Reshaping a nanobody's loops against an ArsR family regulator

A glutamate sits on a helix of this target beside a cysteine and two leucines, putting a negative charge right at the edge of a greasy patch. The target is an ArsR family transcriptional regulator from Acetobacteraceae, possibly just one domain of it, and the binder is a nanobody. Every structure and outcome here was computed, not measured in an assay.

Target sequence: MKTHITEERRWRILSFLADASGRSLNEDVLLLCFRELGFPTDVVELRHDLDHLERHGCVKLIDYRLEMGRHLFVVRLTAGGLQTWRCERPVSGVAGRKPL

Starting nanobody: QVQLQESGGGLVQAGGSLRLSCAASGRTSDIKTTGWFRQAPGKEREFVTAIFLKVGITNYADSVKGRFTISRDNAKNTAYLQMNSLKPEDTAVYYCAGRKDVLSRDSGDYDYWGQGTQVTVSS

Predicted complex (target, then binder):
């Protein structure tokens, strides 16, 4: 049950990215998406999921260092992540979407 | 129960502009995303644009990118489609659609549909 929830949450991250223009979103925007849909998660949980997804080639985490010590943390969907979202490329710890 | 009503369609010359509105009534809190789709005679319904209402994430079909802008006024439960630089190939019935989830380009993912408004672009 816990493993299933984590796998679904990670798949949902890919879904948010796949549906957004440019297939990238800031970390804060991902947290807002989860909150709006009633799937609360915190930054620690999200970062663990994003690190997992990046290690498996599904996303790329980009730290845009800006002026005055500011950071823009962007998550970008890769071609591999798109394939995983479509259930074409199995990735450990990410739910497969069943065909309807 | 949610109802969606489009308005603002009409006849316009190529190069012109129109602004469509999609007013939601009923249980409007059920709607997380508003999308616009269009269907020309003899063609399949195609995705135009969508917005995840509270977060503001948008997506646009390539054919309208740079010319069309989706926006919303959450206080009025209304989404807008500003259509600029209109072309004859934009002629279609435009449908507003509502979804209980994040945005999607797939019309089959949308839960609520308006009746459509005709947009005709003359050359």
């Amino acid at each position: 049950m816990k493993t299933h929830i984590t796998e679904e949450r990670r798949w949902r991250i890919l879904s948010f990215l796949a549906d957004a223009s440019g297939r990238s979103l800031n970390e804060d925007v991902l947290l807002l998406c989860f909150r709006e849909l009633g799937f609360p998660t915190d930054v620690v949980e999200l970062r663990h999921d994003l690190d997992h997804l990046e290690r498996h080639g599904c996303v790329k985490l980009i730290d845009y260092r800006l002026e005055m010590g500011r950071h823009l943390f962007v998550v970008r969907l890769t071609a591999g992540g798109l394939q995983t979202w479509r259930c074409e490329r199995p990735v450990s710890g990410v739910a497969g979407r069943k065909p309807l | 129960q949610v109802q969606l009503q489009e308005s603002g369609g009409g006849l316009v010359q190529a190069g012109g502009s129109l602004r469509l509105s999609c007013a939601a009534s009923g249980r409007t809190s059920d709607i997380k995303t508003t999308g616009w789709f269009r269907q020309a005679p003899g063609k399949e319904r195609e995705f135009v644009t969508a917005i995840f209402l509270k977060v503001g994430i948008t997506n646009y079909a390539d054919s309208v990118k740079g010319r069309f802008t989706i926006s919303r006024d959450n206080a009025k439960n209304t989404a807008y489609l500003q259509m600029n630089s209109l072309k004859p190939e934009d002629t279609a019935v435009y449908y507003c659609a509502g979804r209980k989830d994040v945005l999607s380009r797939d019309s089959g993912d949308y839960d609520y549909w308006g009746q459509g408004t005709q947009v005709t672009v003359s050359s």

Numbering runs sequentially along each chain, with no antibody scheme. That glutamate is the target's E36. At the start, the nanobody's CDR1 met it, CDR2 stretched from there across the hydrophobic patch to the target's A20 and S21 loop, and CDR3 reached the helix bearing R12, F16 and D19. Each step changed the nanobody and was compared with the current lead, initially the starting design.

Step 1 was S104G in CDR3, at a serine with no steady hold on the target. The variant ranked worse and had no reliable pose. Contacts do not explain this, though glycine may have made the loop too flexible.

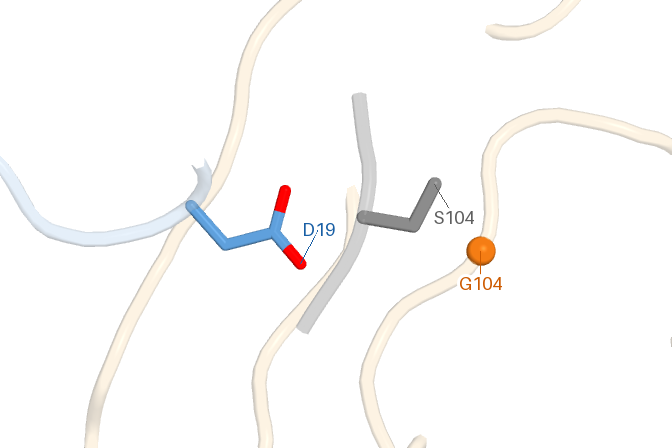
S104G near target D19, with the old side chain gray, the new one orange and target residues blue. Each close-up shows one of several predicted models, with close polar atoms joined by dashes; only those that persist from model to model count as bonds in the text.

Step 2 combined K54V in CDR2 with L103P in CDR3. The lysine had rested against target E36, and the leucine against target D19. The modelled interface deteriorated, leaving the placement uncertain. Valine offers a carboxylate no polar partner and proline restricts the backbone, so either could have contributed.

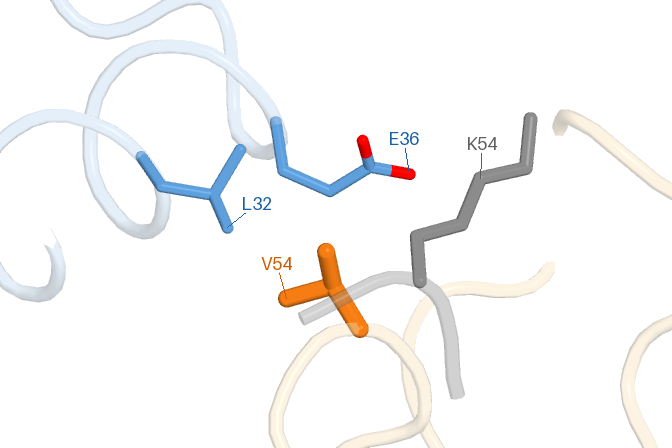
K54V with target L32 and E36.

Step 3 tried L103R, again replacing the leucine lying on target D19. It ranked worse. Arginine beside aspartate looks attractive on paper, but no dependable pose emerged to support a salt bridge. The leucine's nonpolar shape may have mattered more than a matching charge.

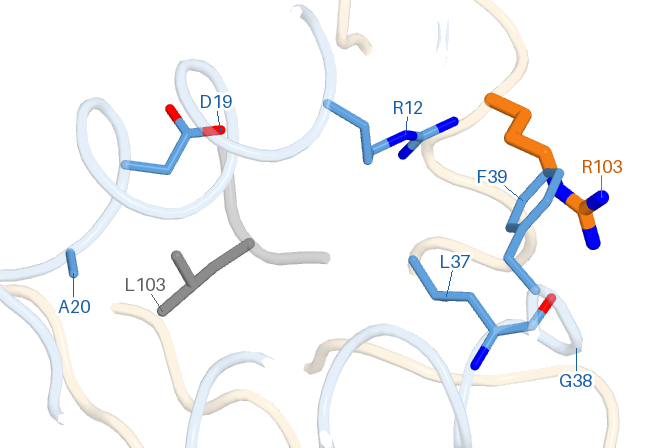
L103R overlaid on the lead's pose, with target R12, D19, A20 and L37.

In step 4, D101Y replaced the CDR3 aspartate that formed a salt bridge with target R12. The modelled interface deteriorated, and the nanobody's position became unclear. Tyrosine is bulky and neutral, so losing the charge pair is the likely cause.

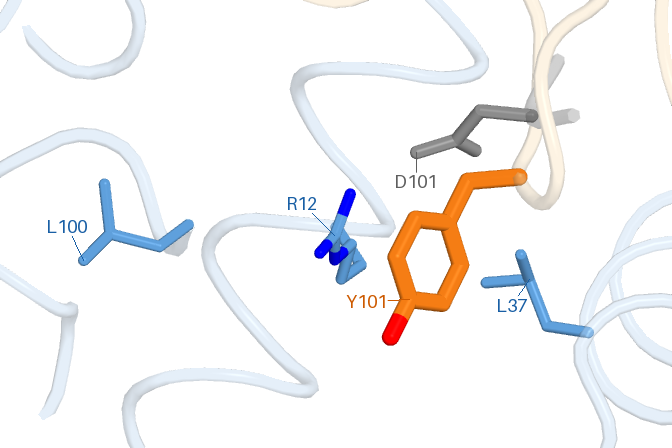
D101Y with target R12, L37 and L100.

Step 5 made I57H in CDR2, where isoleucine nestled against target A20, L25 and V29. This ranked worse, without a trustworthy pose. A flat, polar imidazole was probably a poor match for three aliphatic neighbours.

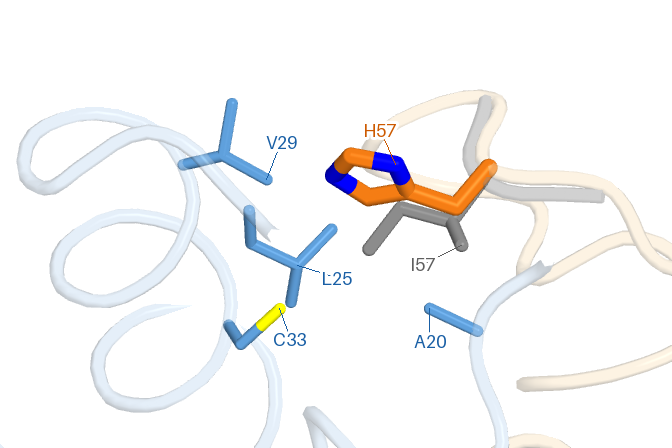
I57H overlaid on the lead's pose, with target A20, L25, V29 and C33.

Step 6 paired V55Y with N59D, both in CDR2. The valine had touched target L32 and C33, while the asparagine hydrogen-bonded to the backbone of target D19. The pair ranked worse and could not be placed with confidence. Tyrosine might have crowded the helix, and aspartate brings a negative charge toward D19 while removing a hydrogen-bond donor. The effects cannot be separated.

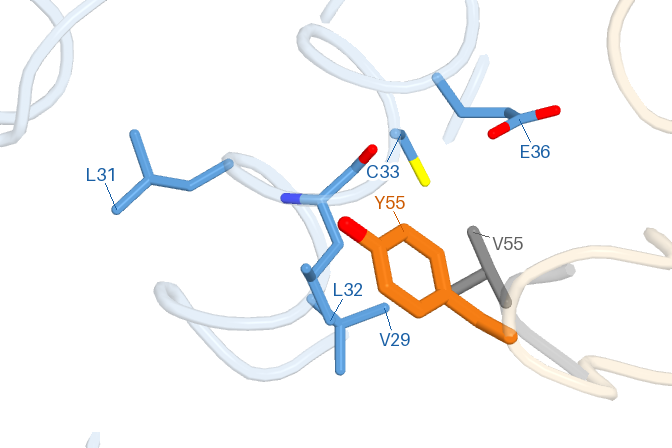
V55Y overlaid on the lead's pose, with target L32, C33 and E36.

Step 7 put T58V together with D101Y. The CDR2 threonine had hydrogen-bonded to target S21, including backbone to backbone, and the aspartate had paired with target R12. The modelled interface deteriorated, with no settled pose. D101Y had already done this alone, so little can be said about T58V.

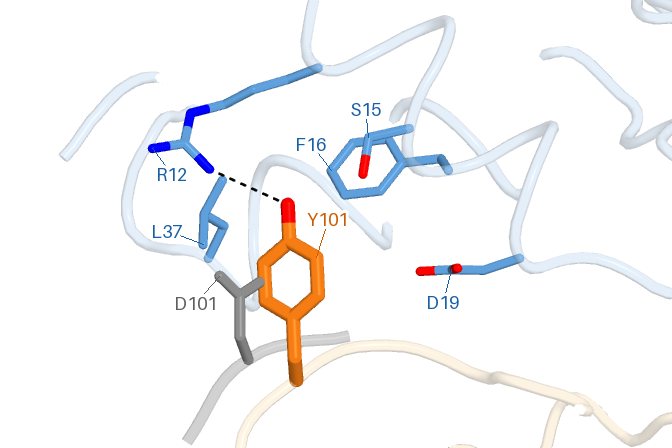
D101Y with target R12, S15, F16 and D19.

Step 8 was F52I, at the CDR2 ring spanning target C33, E36 and L37. The design ranked worse and its pose was unreliable. Isoleucine is hydrophobic too, but probably could not cover the same breadth of helix.

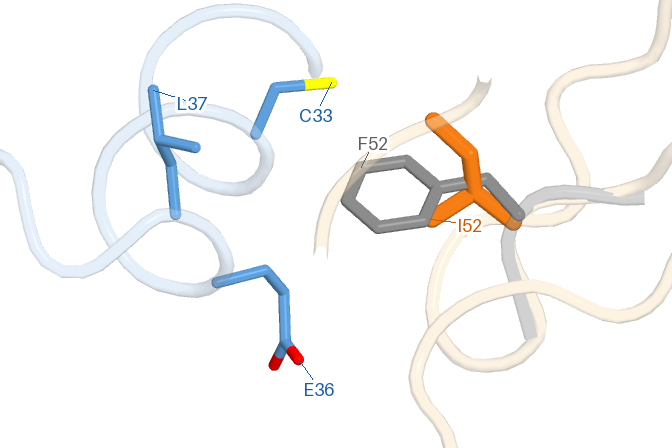
F52I with target C33, E36 and L37.

For step 9, I57L swapped the isoleucine on target A20, L25 and V29 for its isomer. The modelled interface deteriorated, and no convincing placement remained. With size unchanged, shape is the likely reason: leucine branches farther from the backbone.

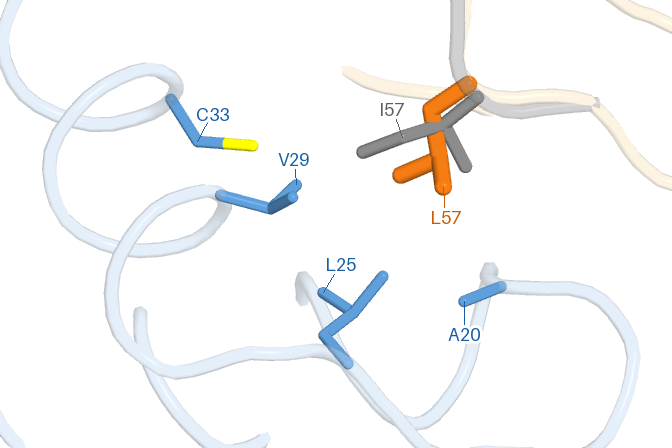
I57L with target A20, L25, V29 and C33.

Step 10 combined D101N and L103Y, changing the partners of target R12 and D19 respectively. It ranked worse, with the pose in doubt. Asparagine keeps aspartate's outline without its charge, which fits a need for the salt bridge, but the larger ring at 103 could equally have been responsible.

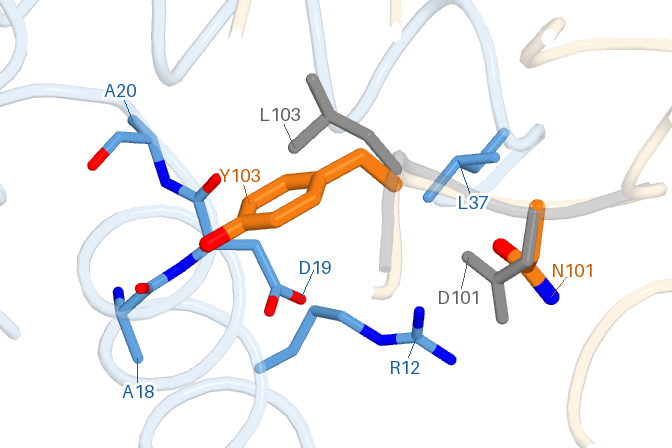
D101N and L103Y overlaid on the lead's pose, with target R12, D19 and L37.

Step 11 tested L103P by itself, removing the leucine that lay against target D19. The modelled interface deteriorated and lacked a firm pose. Proline probably shortened the side chain's reach or distorted CDR3. It could therefore account for step 2, leaving K54V unjudged.

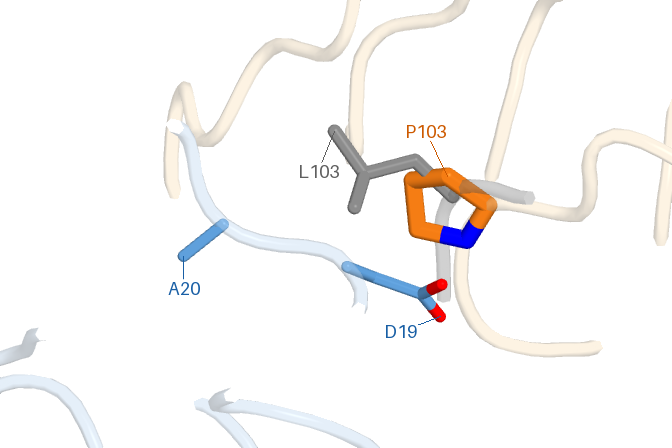
L103P with target D19 and A20.

Step 12 joined I57V, trimming the residue on target A20, L25 and V29, with L103F, enlarging the one on target D19. The combination ranked worse and gave no credible pose. Every replacement of L103 had accompanied a decline, which made phenylalanine a suspect, although neither substitution was isolated.

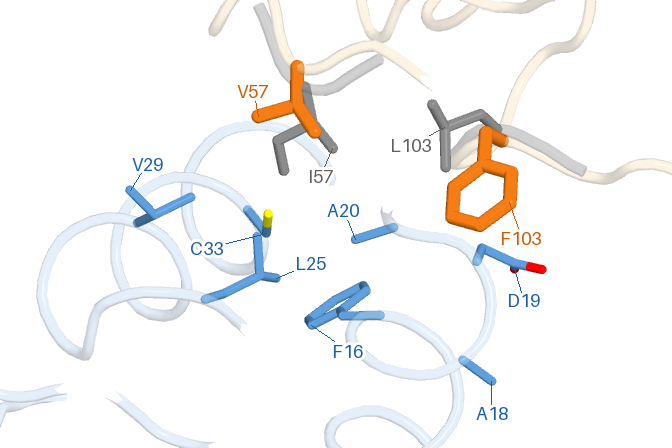
I57V and L103F overlaid on the lead's pose, with target D19, A20, L25 and V29.

Step 13 made K54N, at the lysine that leaned on target E36 without forming a salt bridge. The modelled interface improved, and this became the current lead. Asparagine kept the contact and added a hydrogen bond to E36, while the binder's V55 now touched E36 as well. A short amide probably presented its donor more precisely than a long, flexible lysine. The binder's K32 already supplied a countercharge.

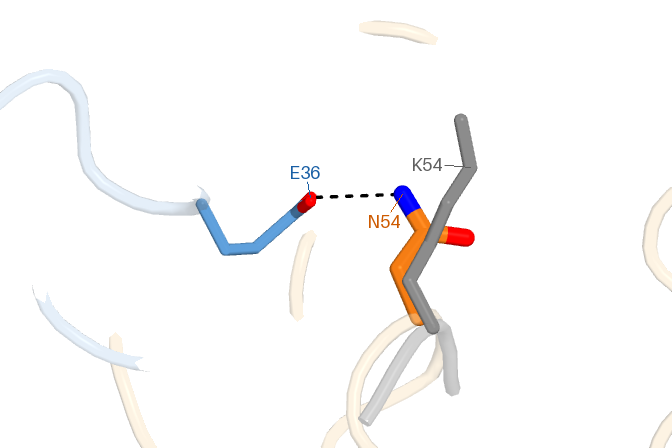
K54N with target E36.

Step 14, built on K54N, was V55L. The valine had been in contact with target L32, C33 and E36. This ranked far worse, and the nanobody no longer had a well-defined position. Together with the tyrosine in step 6, it suggests little room for a longer side chain against this helix.

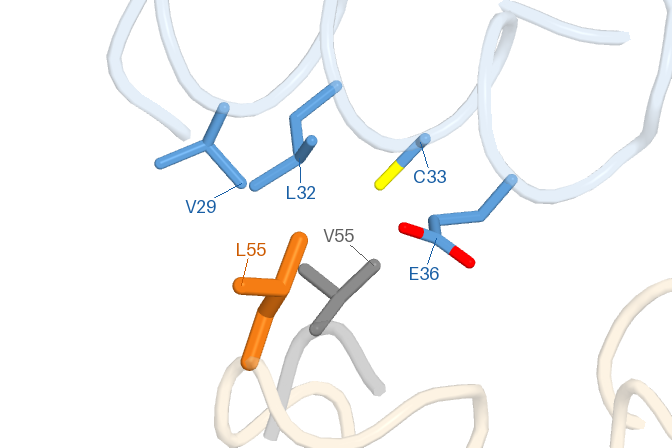
V55L with target V29, L32, C33 and E36.

Step 15 introduced S104T and R105S, at CDR3 residues that had no lasting target contact. The pair ranked better, and both were carried into the current lead. Each new residue only grazed target D19, which hardly explains the gain. Threonine may have steadied the loop, or removing arginine may have helped it settle, but neither can be credited separately.

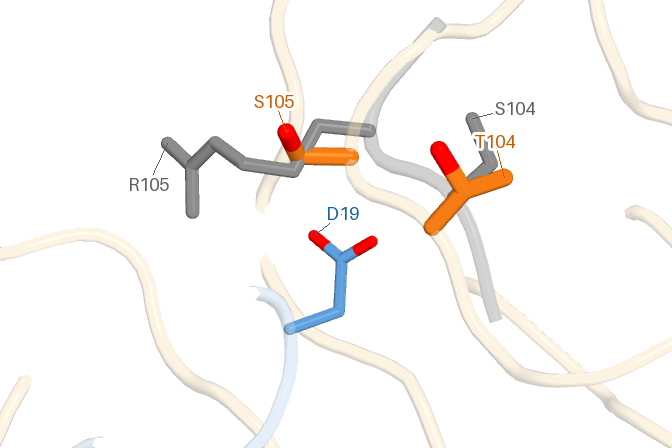
S104T and R105S with target D19.

Step 16 combined R99Q and T104E in CDR3. The arginine had sat near the like charge of target K98, and the threonine had brushed target D19. The modelled interface deteriorated sharply, with no reliable pose. Any relief of repulsion at 99 may have been outweighed by placing glutamate near D19. Alternatively, the arginine may have supported the loop.

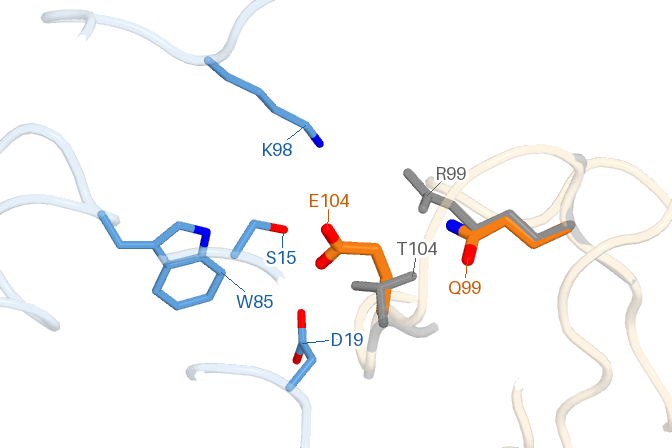
R99Q and T104E overlaid on the lead's pose, with target S15, D19 and K98.

In step 17, K32V replaced the CDR1 lysine salt-bridged to target E36, while S105K replaced a serine in faint contact with target D19. The variant ranked far worse, its placement unresolved. Losing the charge pair is a plausible cause, but restoring a long, positive side chain at 105 could also have hurt.

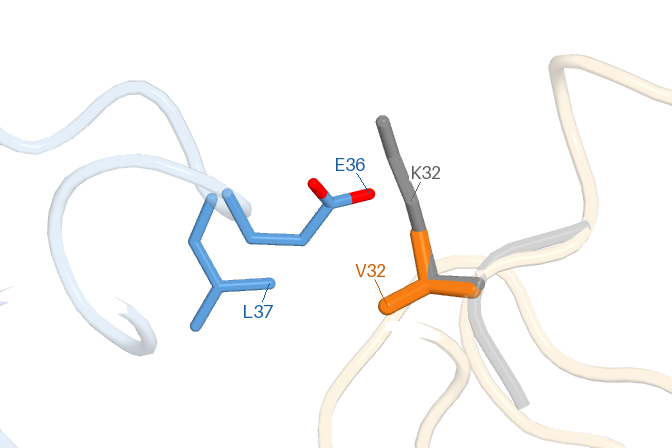
K32V overlaid on the lead's pose, with target E36 and L37.

Step 18 made I57V and V102Y. The isoleucine had covered target A20, L25 and V29, while the CDR3 valine touched just target F16 in the current lead. The modelled interface improved greatly, and both substitutions were kept. Y102 lay against F16, reached target C33 and hydrogen-bonded to the backbone of F16. V57 retained A20 and L25 but lost V29. Tyrosine's combination of ring and hydroxyl is the tempting explanation, although it was never tested alone. Valine at 57, which branches close to the backbone like isoleucine, was at least tolerated here.

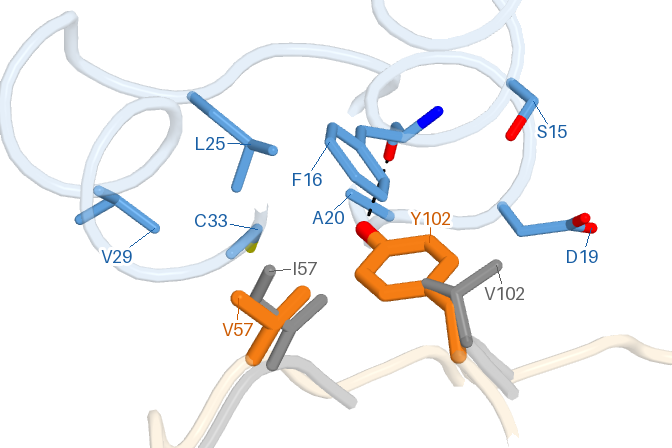
I57V and V102Y with target F16, A20, L25, V29 and C33.

Step 19 paired N54K with Y102P. The asparagine had hydrogen-bonded to target E36, and the tyrosine had engaged target F16 and C33. The result ranked far worse and had no dependable pose. It reversed the favourable substitution of step 13, and proline could replace neither tyrosine's broad surface nor its hydroxyl, so both probably contributed.

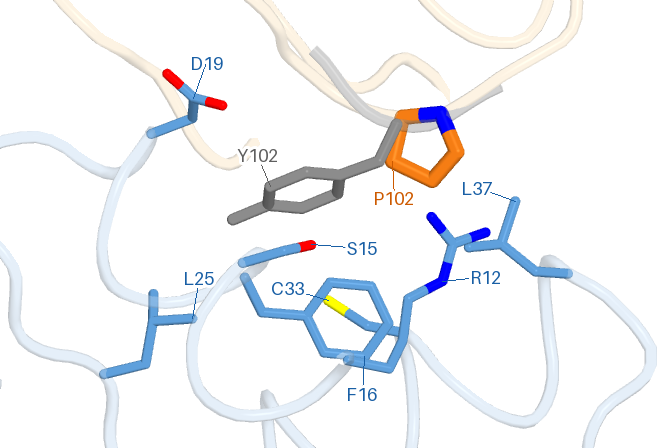
Y102P overlaid on the lead's pose, with target F16, D19, C33 and L37.

The best design overall came from step 18 and carried K54N, I57V, V102Y, S104T and R105S. It ranked far better than the start, with a confidently predicted interface.

Final nanobody: QVQLQESGGGLVQAGGSLRLSCAASGRTSDIKTTGWFRQAPGKEREFVTAIFLNVGVTNYADSVKGRFTISRDNAKNTAYLQMNSLKPEDTAVYYCAGRKDYLTSDSGDYDYWGQGTQVTVSS

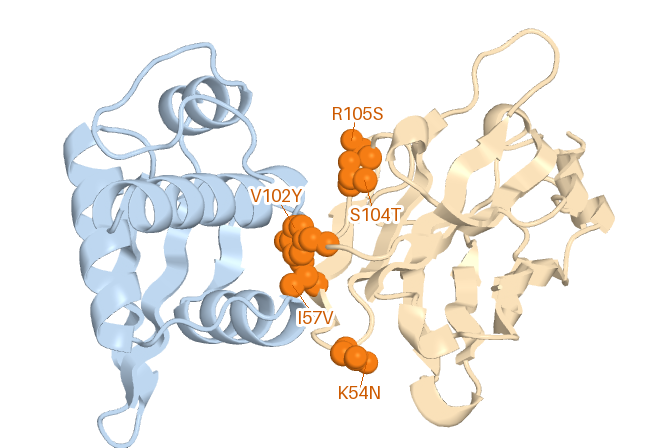
The final complex, with the target pale blue, the binder pale orange and side chains that differ from the start as orange spheres.

The predictions favor a binder that meets this target's exposed charges and fits closely over the hydrophobic surface between them. Target E36 is best served by lysine at binder position 32 and a short hydrogen-bonding amide at 54, and target R12 by aspartate at 101. Phenylalanine at 52 covers target C33 and L37, while tyrosine at 102 bridges target F16 and C33. Positions 55 and 57 suit compact, beta-branched hydrophobic side chains. Binder T58 and N59 hold the backbone at target S21 and D19, though neither was varied alone. Beside D19, the preference is for leucine at 103 and small, neutral polar residues at 104 and 105.

The predictions argue against removing either salt bridge, lengthening 55, putting leucine or histidine at 57, or introducing proline or glycine at the CDR3 positions where they were tried. Designs that added a charge near target D19 also ranked worse whichever sign it had, although only L103R tested that alone.